# Minibinder mutations against a Diabrotica liver-like fatty acid-binding protein

The target is the liver-like fatty acid-binding protein of Diabrotica, or possibly one domain of it.

Target sequence: MIPSGSYTVSDKGTFQDYLKAIGYSGDVVIFTLDVIHDGDRFTINEKHGDRVKSTTFTVGEEFDEIIMGKPVPSMASIDNDTLTIKNGDTTKTFTVTPTGLEILYKTQNASGTLIFKKD

Starting binder sequence: MSEEEKRRLREKFERNLAVLERIIETGENREFADMALYSLKETREEIREAGEEVTAEELARFERLEGELERLQELERERLARQ

Computed backbone of the complex, before any changes:
Amino acid sequence: MIPSGSYTVSDKGTFQDYLKAIGYSGDVVIFTLDVIHDGDRFTINEKHGDRVKSTTFTVGEEFDEIIMGKPVPSMASIDNDTLTIKNGDTTKTFTVTPTGLEILYKTQNASGTLIFKKD
Amino acid sequence: MSEEEKRRLREKFERNLAVLERIIETGENREFADMALYSLKETREEIREAGEEVTAEELARFERLEGELERLQELERERLARQ
């Protein structure tokens, strides 16, 4: 199970390659995730400086993740302490590491990892 | 900071302006809008630390795009509150 806490990007991994593959030419920046949960109820705060995007969901129940003002049908699942969130055609798989988290971003034809240190 | 490094920062700023603008216009890769915006803020601060500033045109584009992103996010918050 992912420990509740604050996680900050510590290694860009292959995330830049993933972004390029899906047509995103911007630069990866360092940002922070707050992961908060009690049982299967999660809140994830994605923080880029003073901007916070907060998403709350219950594993196994459909929810909308708000992306640039638009709800995207989404679902989260847990398997062997790994959290997977599906947003439309994209999945994000959160895996606990010795120092924090790794997120695998995946689409139909591309994938990449972003590595976080627990603060 | 060298003139080459300053030029690279300005090119980075323009590149990420175009990225954010494309996200807003097309809706593609919208999940990265906040990352694009933060890259712009961070790069602008790097330029300012080097004793320079983005052009007035670049700043106007940046402010317009930031405002549009905030407006879209506010509209969605209002929609959800009415449910």
């Amino acid at each position: 199970m992912i420990p509740s806490g604050s996680y900050t990007v510590s290694d860009k991994g292959t995330f830049q390659d993933y972004l390029k593959a899906i047509g995103y030419s911007g630069d990866v920046v360092i940002f922070t995730l707050d992961v908060i949960h009690d049982g299967d109820r999660f809140t994830i705060n994605e923080k880029h400086g003073d901007r916070v995007k907060s998403t709350t969901f219950t594993v196994g129940e459909e929810f909308d993740e708000i992306i640039m003002g638009k709800p995207v049908p989404s679902m989260a699942s847990i398997d062997n302490d790994t959290l997977t969130i599906k947003n439309g055609d994209t999945t994000k798989t959160f895996t606990v590491t010795p120092t924090g988290l790794e997120i695998l971003y995946k689409t139909q034809n591309a994938s990449g990892t972003l590595i976080f240190k627990k603060d | 900071m060298s003139e080459e490094e300053k030029r690279r920062l300005r090119e980075k700023f323009e590149r990420n302006l175009a990225v954010l603008e494309r996200i807003i216009e097309t809706g593609e890769n919208r999940e990265f809008a906040d990352m694009a915006l933060y890259s712009l803020k961070e790069t602008r601060e790097e330029i300012r630390e080097a004793g320079e500033e983005v052009t007035a045109e670049e700043l106007a584009r940046f402010e317009r795009l930031e405002g549009e992103l905030e407006r879209l996010q506010e509209l969605e918050r209002e929609r959800l509150a009415r449910q």

All structures and outcomes here are computed by a structure prediction model, and real binding may differ.

## Round 1: Phe32Ile and Tyr38Phe

Binder loop residue Phe32, which packs against target Phe15, Leu19, Ile22 and Tyr24, becomes isoleucine. Tyr38 in helix 2, touching target Val29, His48 and Gly49, becomes phenylalanine. The variant ranks lower than the starting design, which remains the template for further mutations. It cannot be placed reliably on the target, and this round cannot separate the two changes.

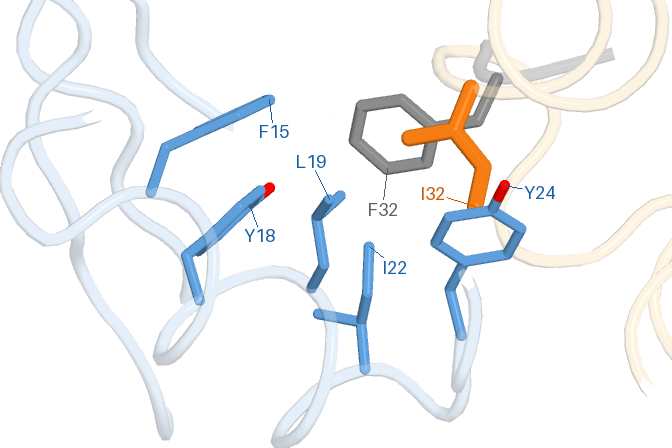
Phe32Ile near target Phe15, Leu19, Ile22 and Tyr24, with the old side chain gray, the new one orange and target residues blue. Dashes in these pictures mark polar contacts in a single prediction; the text follows the consensus of the predictions, so the two can differ.

## Round 2: Ile23Arg

Arginine replaces Ile23, a helix 1 residue resting on target Met68. Predicted binding is greatly reduced, and the template stays. No dependable pose emerges, but a long, charged side chain plausibly suits this nonpolar contact poorly.

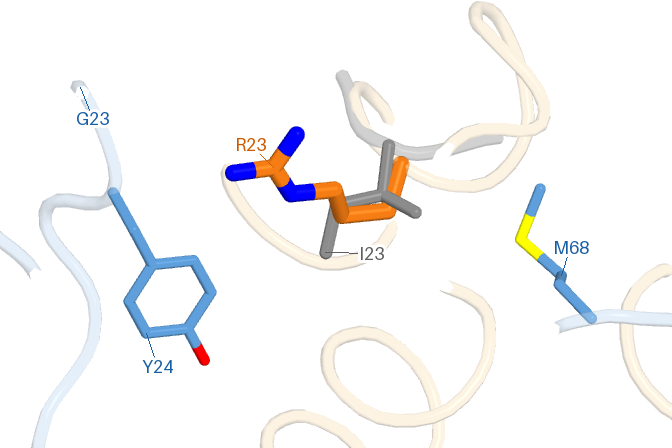
Ile23Arg laid onto the template's pose, near target Gly23, Tyr24 and Met68.

## Round 3: Val19Ala

Val19 in helix 1, lying against the target loop at Tyr24, Ser25 and Gly26, is shortened to alanine. This design ranks far higher and becomes the template. Ala19 touches only target Tyr24. Binder Asn16 now packs on target Asp27, and binder Asn29 hydrogen-bonds to the target's Ile22 backbone, although binder Arg30 loses target Ile67. The smaller side chain probably lets the helix settle better against the loop.

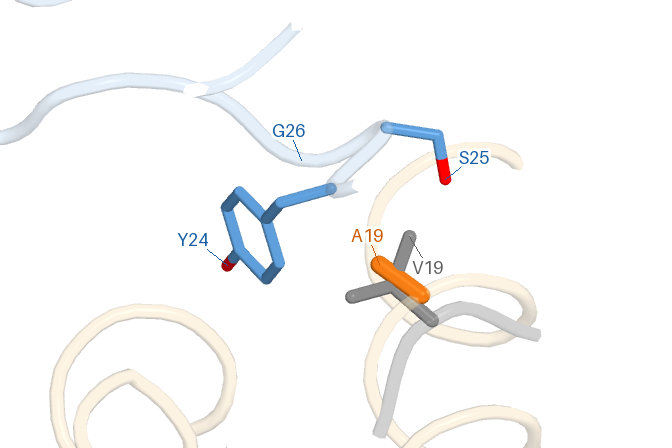
Val19Ala beside target Tyr24, Ser25 and Gly26.

## Round 4: Tyr38Phe

Binder Tyr38, against target Val29, His48 and Gly49, loses its hydroxyl. Predicted binding is essentially unchanged, so the template is kept. Phe38 has the same partners, suggesting that the hydroxyl is dispensable. This points to Phe32Ile as the likelier problem in round 1, although the template has since changed.

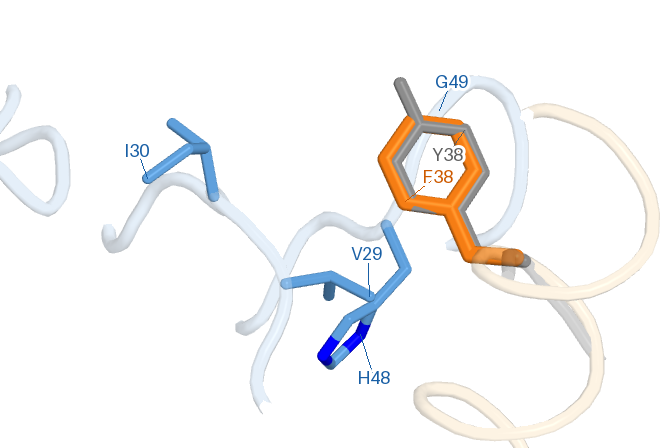
Tyr38Phe with target Val29, Ile30, His48 and Gly49.

## Round 5: Gln73Arg and Leu80Met

Both mutations lie in helix 3, where Gln73 grazes target Arg51 and Leu80 grazes target Ile66. The variant ranks about level with the template and is not adopted. Arg73 brings a like charge near target Arg51, Met80 brushes target Ser54, and binder Arg79 hydrogen-bonds to the target's Gly69 backbone. These effects may be small or may cancel.

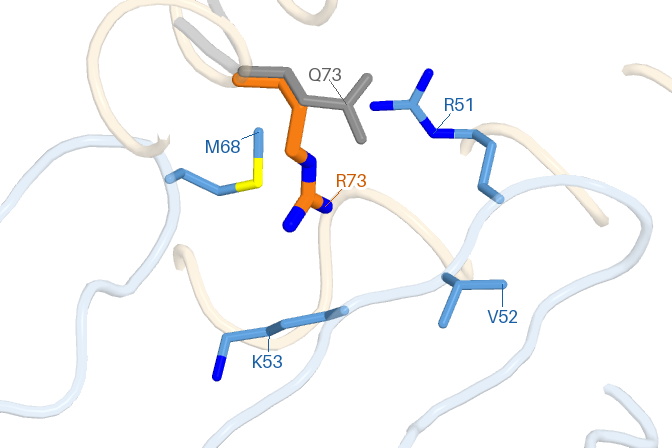
Gln73Arg near target Arg51, Val52, Lys53 and Met68.

## Round 6: Arg30Asn and Tyr38Pro

Binder loop residue Arg30, touching target Met68 and the like-charged Lys70, becomes asparagine. Binder Tyr38, on target Val29, His48 and Gly49, becomes proline. By the model, this variant is much less likely to bind, and it is dropped. Asn30 touches target Gly69, Pro38 retains only target His48, and binder Phe32 loses target Phe15. Proline may distort helix 2, but its effect is not isolated.

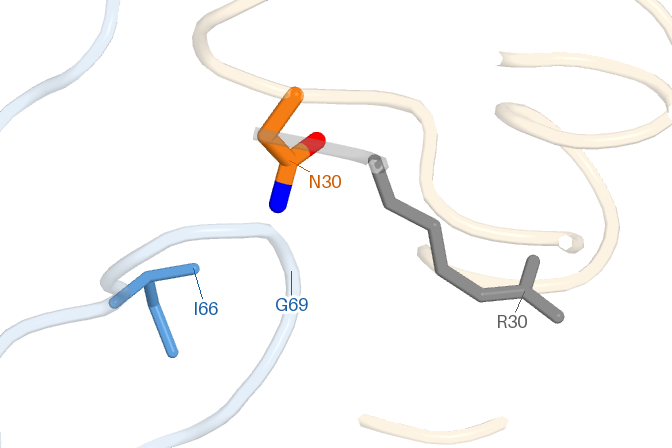
Arg30Asn, with the old binder laid onto the new pose, near target Ile66 and Gly69.

## Round 7: Phe32Tyr and Ser39Arg

Binder Phe32 gains a hydroxyl amid target Phe15, Leu19, Ile22 and Tyr24. Ser39 in helix 2, in faint contact with target Asp27 and Val29, becomes arginine. The pair ranks far below the template and is discarded. Tyr32 loses target Ile22. Arg39 touches target Val29 and hydrogen-bonds to the target's Val28 backbone, but approaches the target's Lys12. Either a hydroxyl in a hydrophobic pocket or charge repulsion could be responsible.

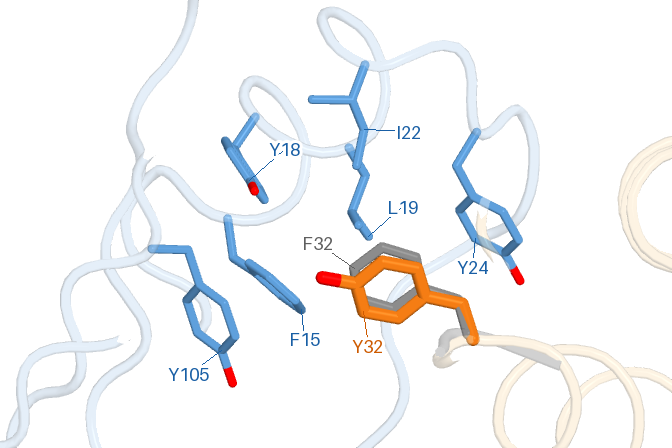
Phe32Tyr among target Phe15, Tyr18, Leu19, Ile22, Tyr24 and Tyr105.

## Round 8: Glu76Asp

Glu76 in helix 3, which packs on target Ile66 and Gly69, is shortened by one carbon. Predicted binding is improved, making this the new template. Asp76 keeps target Ile66 and forms a hydrogen bond to the target's Gly69 backbone. With the charge unchanged, the gain probably comes from better placement of the carboxylate.

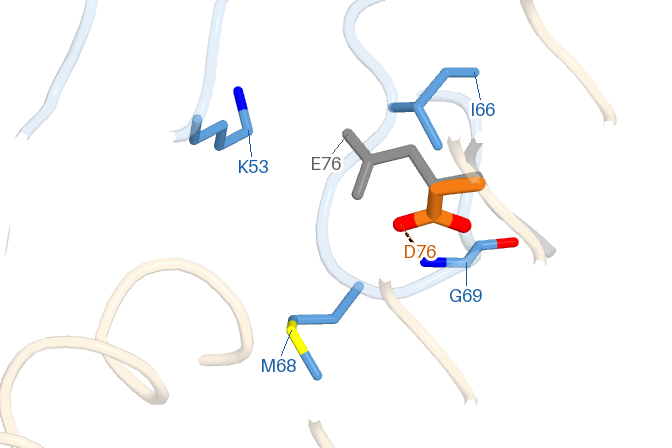
Glu76Asp near target Lys53, Ile66, Met68 and Gly69.

## Round 9: Met35Leu and Leu69Gln

Leucine replaces Met35 in helix 2, which contacts target Leu19, Tyr24, Val28 and Val29. Glutamine replaces Leu69 in helix 3, which rests on target Met68. The ranking falls steeply, and the template stands. Leu35 loses target Leu19 and Val28 while reaching target Phe31, and Gln69 stays on target Met68. Branched leucine may fit worse than flexible methionine, or polar glutamine may be a poor partner for a nonpolar side chain.

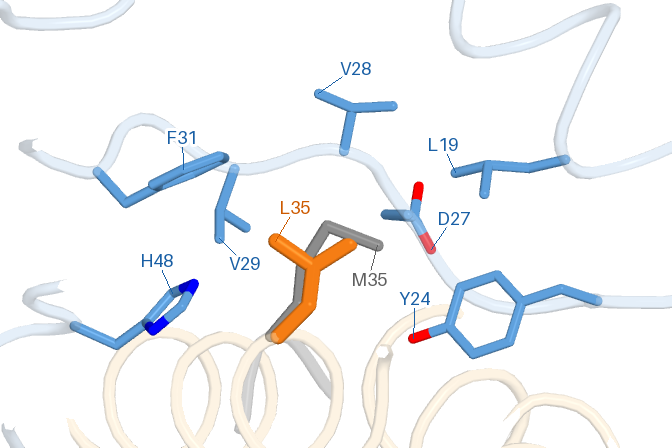
Met35Leu among target Leu19, Tyr24, Val28, Val29 and Phe31.

## Round 10: Met35Phe and Asp76Met

Binder Met35, against target Leu19, Tyr24, Val28 and Val29, becomes phenylalanine. Binder Asp76, which touches target Ile66 and bonds to the Gly69 backbone, becomes methionine. Predicted binding is sharply reduced, so neither is kept. Phe35 gains target Phe15, Phe31 and His48 but loses Tyr24 and Val29. Met76 packs on target Gly69 and Lys70 without the hydrogen bond, and binder Arg30 and Gln73 lose their hydrogen bonds too. Either mutation could underlie the decline.

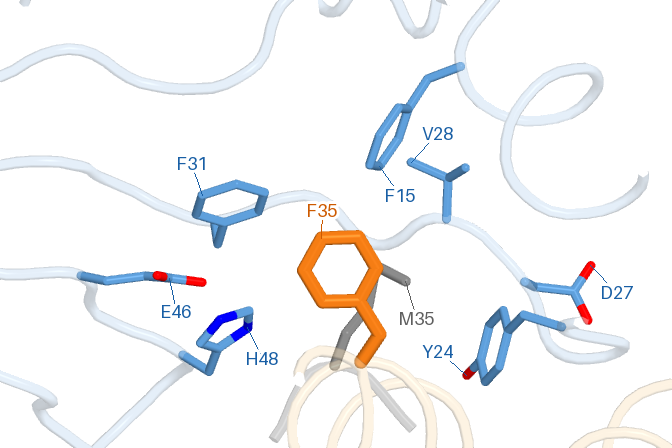
Met35Phe near target Phe15, Tyr24, Val28, Phe31 and His48.

## Round 11: Ile23Met and Leu72Trp

Binder Ile23, now against target Tyr24, becomes methionine, and Leu72 in helix 3, against target Met68, becomes tryptophan. The ranking hardly moves, and the template is retained. Met23 keeps its partner and Trp72 additionally reaches target Gly69. Binder Asp76 gains a hydrogen bond to the target's Met68 backbone as binder Arg30 loses one. Both positions appear to tolerate these hydrophobic replacements.

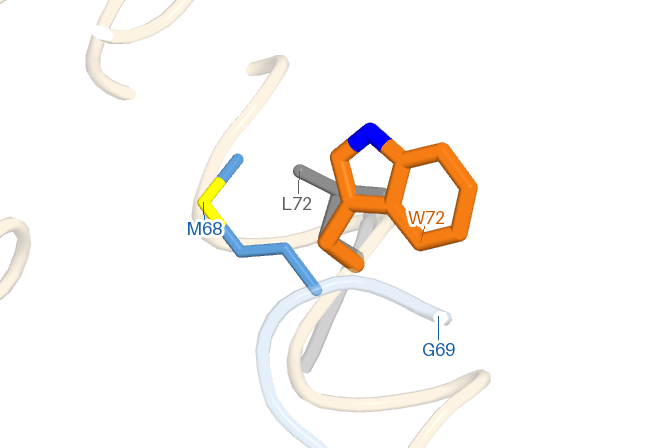
Leu72Trp beside target Met68 and Gly69.

## Round 12: Asp34Tyr

Tyrosine replaces Asp34 in helix 2, which touches target His48 and forms a salt bridge with target Arg51. The model rates this design less likely to bind, and it is set aside. Tyr34 packs on target Arg51, and binder Lys41 now lies near that same positive charge. Ring packing apparently cannot make up for the lost charge pairing.

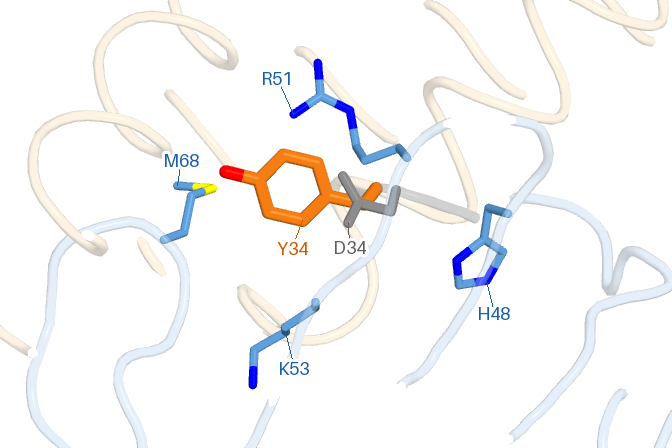
Asp34Tyr near target His48, Arg51, Lys53 and Met68.

## Round 13: Glu42Leu and Arg79Leu

Leucine replaces both Glu42 in helix 2, which has no consistent target contact, and Arg79 in helix 3, which skims target Gly69. The variant ranks higher, and both mutations enter the template. Leu42 packs on target Val29, which binder Met35 no longer touches, and Leu79 packs on target Ile66 and Gly69. Extending nonpolar contact at the interface edges probably helps, though the share of each mutation is unknown.

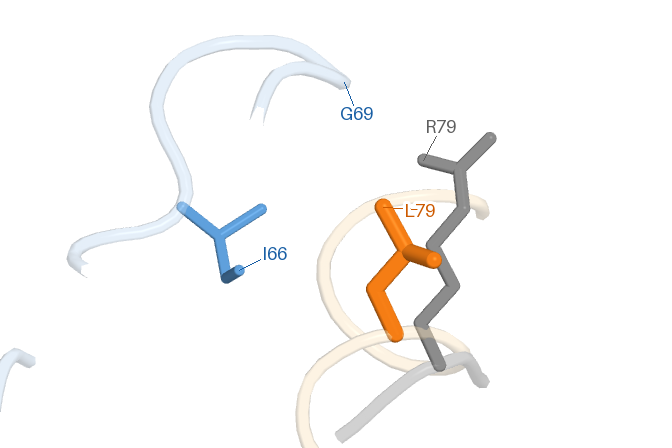
Arg79Leu beside target Ile66 and Gly69.

## Round 14: Ile23Lys and Leu69Ala

Binder Ile23, on target Tyr24, becomes lysine. Binder Leu69, which packs on target Met68 and hydrogen-bonds through its backbone to target Arg51, becomes alanine. This pair ranks much lower and is not carried forward. Lys23 keeps target Tyr24 and bonds to the target's Gly23 backbone, while Ala69 scarcely reaches its former partners. Binder Arg15 loses its salt bridge to target Asp27, although binder Lys12 forms one. The result echoes the positive charge at position 23 in round 2, but lost packing at position 69 could also explain it.

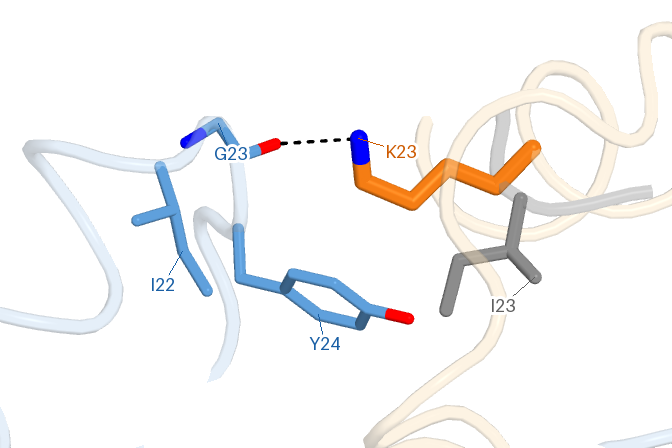
Ile23Lys near target Ile22, Gly23 and Tyr24.

## Round 15: Tyr38Leu

Leucine replaces binder Tyr38 against target Val29, His48 and Gly49. Predicted binding stays about the same, as does the template. Leu38 keeps target Val29 and His48 but not Gly49. Together with round 4, this suggests that a sizeable nonpolar side chain suffices, with or without a ring.

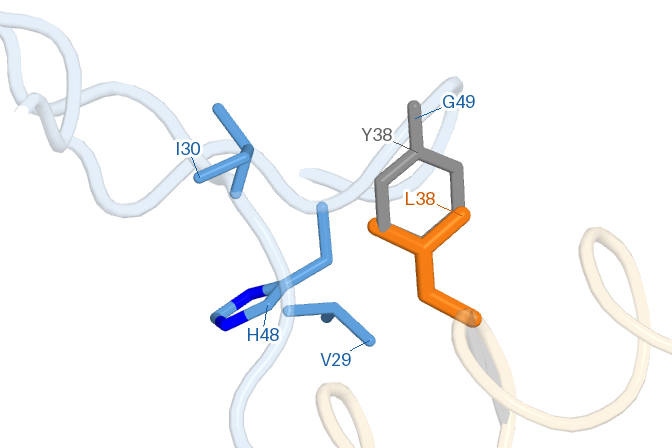
Tyr38Leu with target Val29, Ile30, His48 and Gly49.

## Round 16: Asn16His and Asp76Val

Asn16 in helix 1, hydrogen-bonded to the side chain and backbone of target Asp27, becomes histidine. Binder Asp76, touching target Ile66 and bonded to the Met68 and Gly69 backbone, becomes valine. Predicted binding is reduced, and the template holds. His16 retains the backbone bond but not the side-chain bond, while Val76 only packs on target Ile66. Lost hydrogen bonds at either site are a plausible cause.

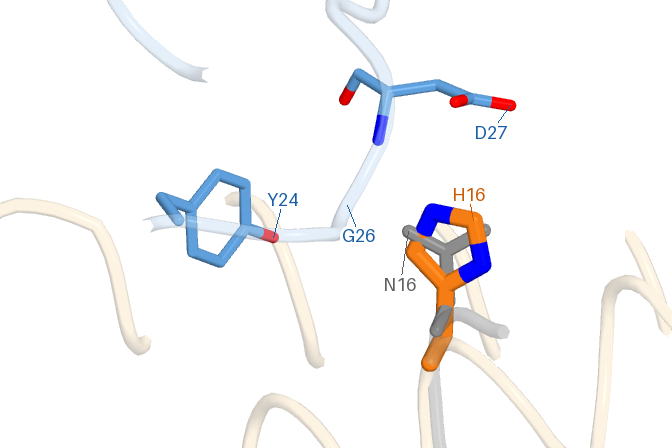
Asn16His beside target Tyr24, Gly26 and Asp27.

## The best design

The round 13 design, carrying Val19Ala, Glu76Asp, Glu42Leu and Arg79Leu, is the best overall. It ranks far above the start, and its interface is predicted with confidence.

Final binder sequence: MSEEEKRRLREKFERNLAALERIIETGENREFADMALYSLKLTREEIREAGEEVTAEELARFERLEGELERLQELDRELLARQ

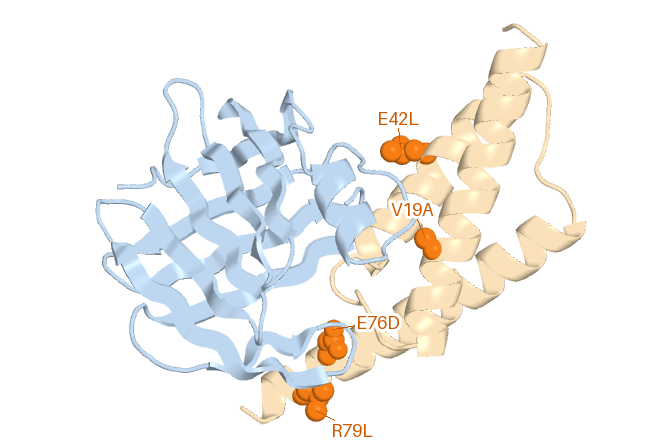
The final complex, with the target pale blue, the binder pale orange and side chains that differ from the start as orange spheres.

## What the predictions favor against this target

The predictions favor a hydrophobic core, with binder Phe32 against target Phe15, Leu19, Ile22 and Tyr24, binder Met35 beside it, and binder Leu69 on target Met68. Every variant altering these positions ranks lower, though each carries a second mutation. Binder position 19 does better with small alanine against target Tyr24. Positions 23, 38 and 72 accept the hydrophobic residues tried, proline aside, and leucines at 42 and 79 together extend coverage of target Val29 and Ile66.

Around this core, the model favors well-matched polar groups: binder Asp34 paired with target Arg51, and a short aspartate at binder position 76 bonding to the target's Met68 and Gly69 backbone. Binder Arg15 and Asn16 hold target Asp27, and binder Lys41 pairs with target Asp50, although none is tested alone.

The clearest changes to avoid are arginine at binder position 23 and trading the Asp34 salt bridge for a ring. Paired mutations also argue, less firmly, against lysine at 23, proline at 38, arginine at 39 and nonpolar residues at 76.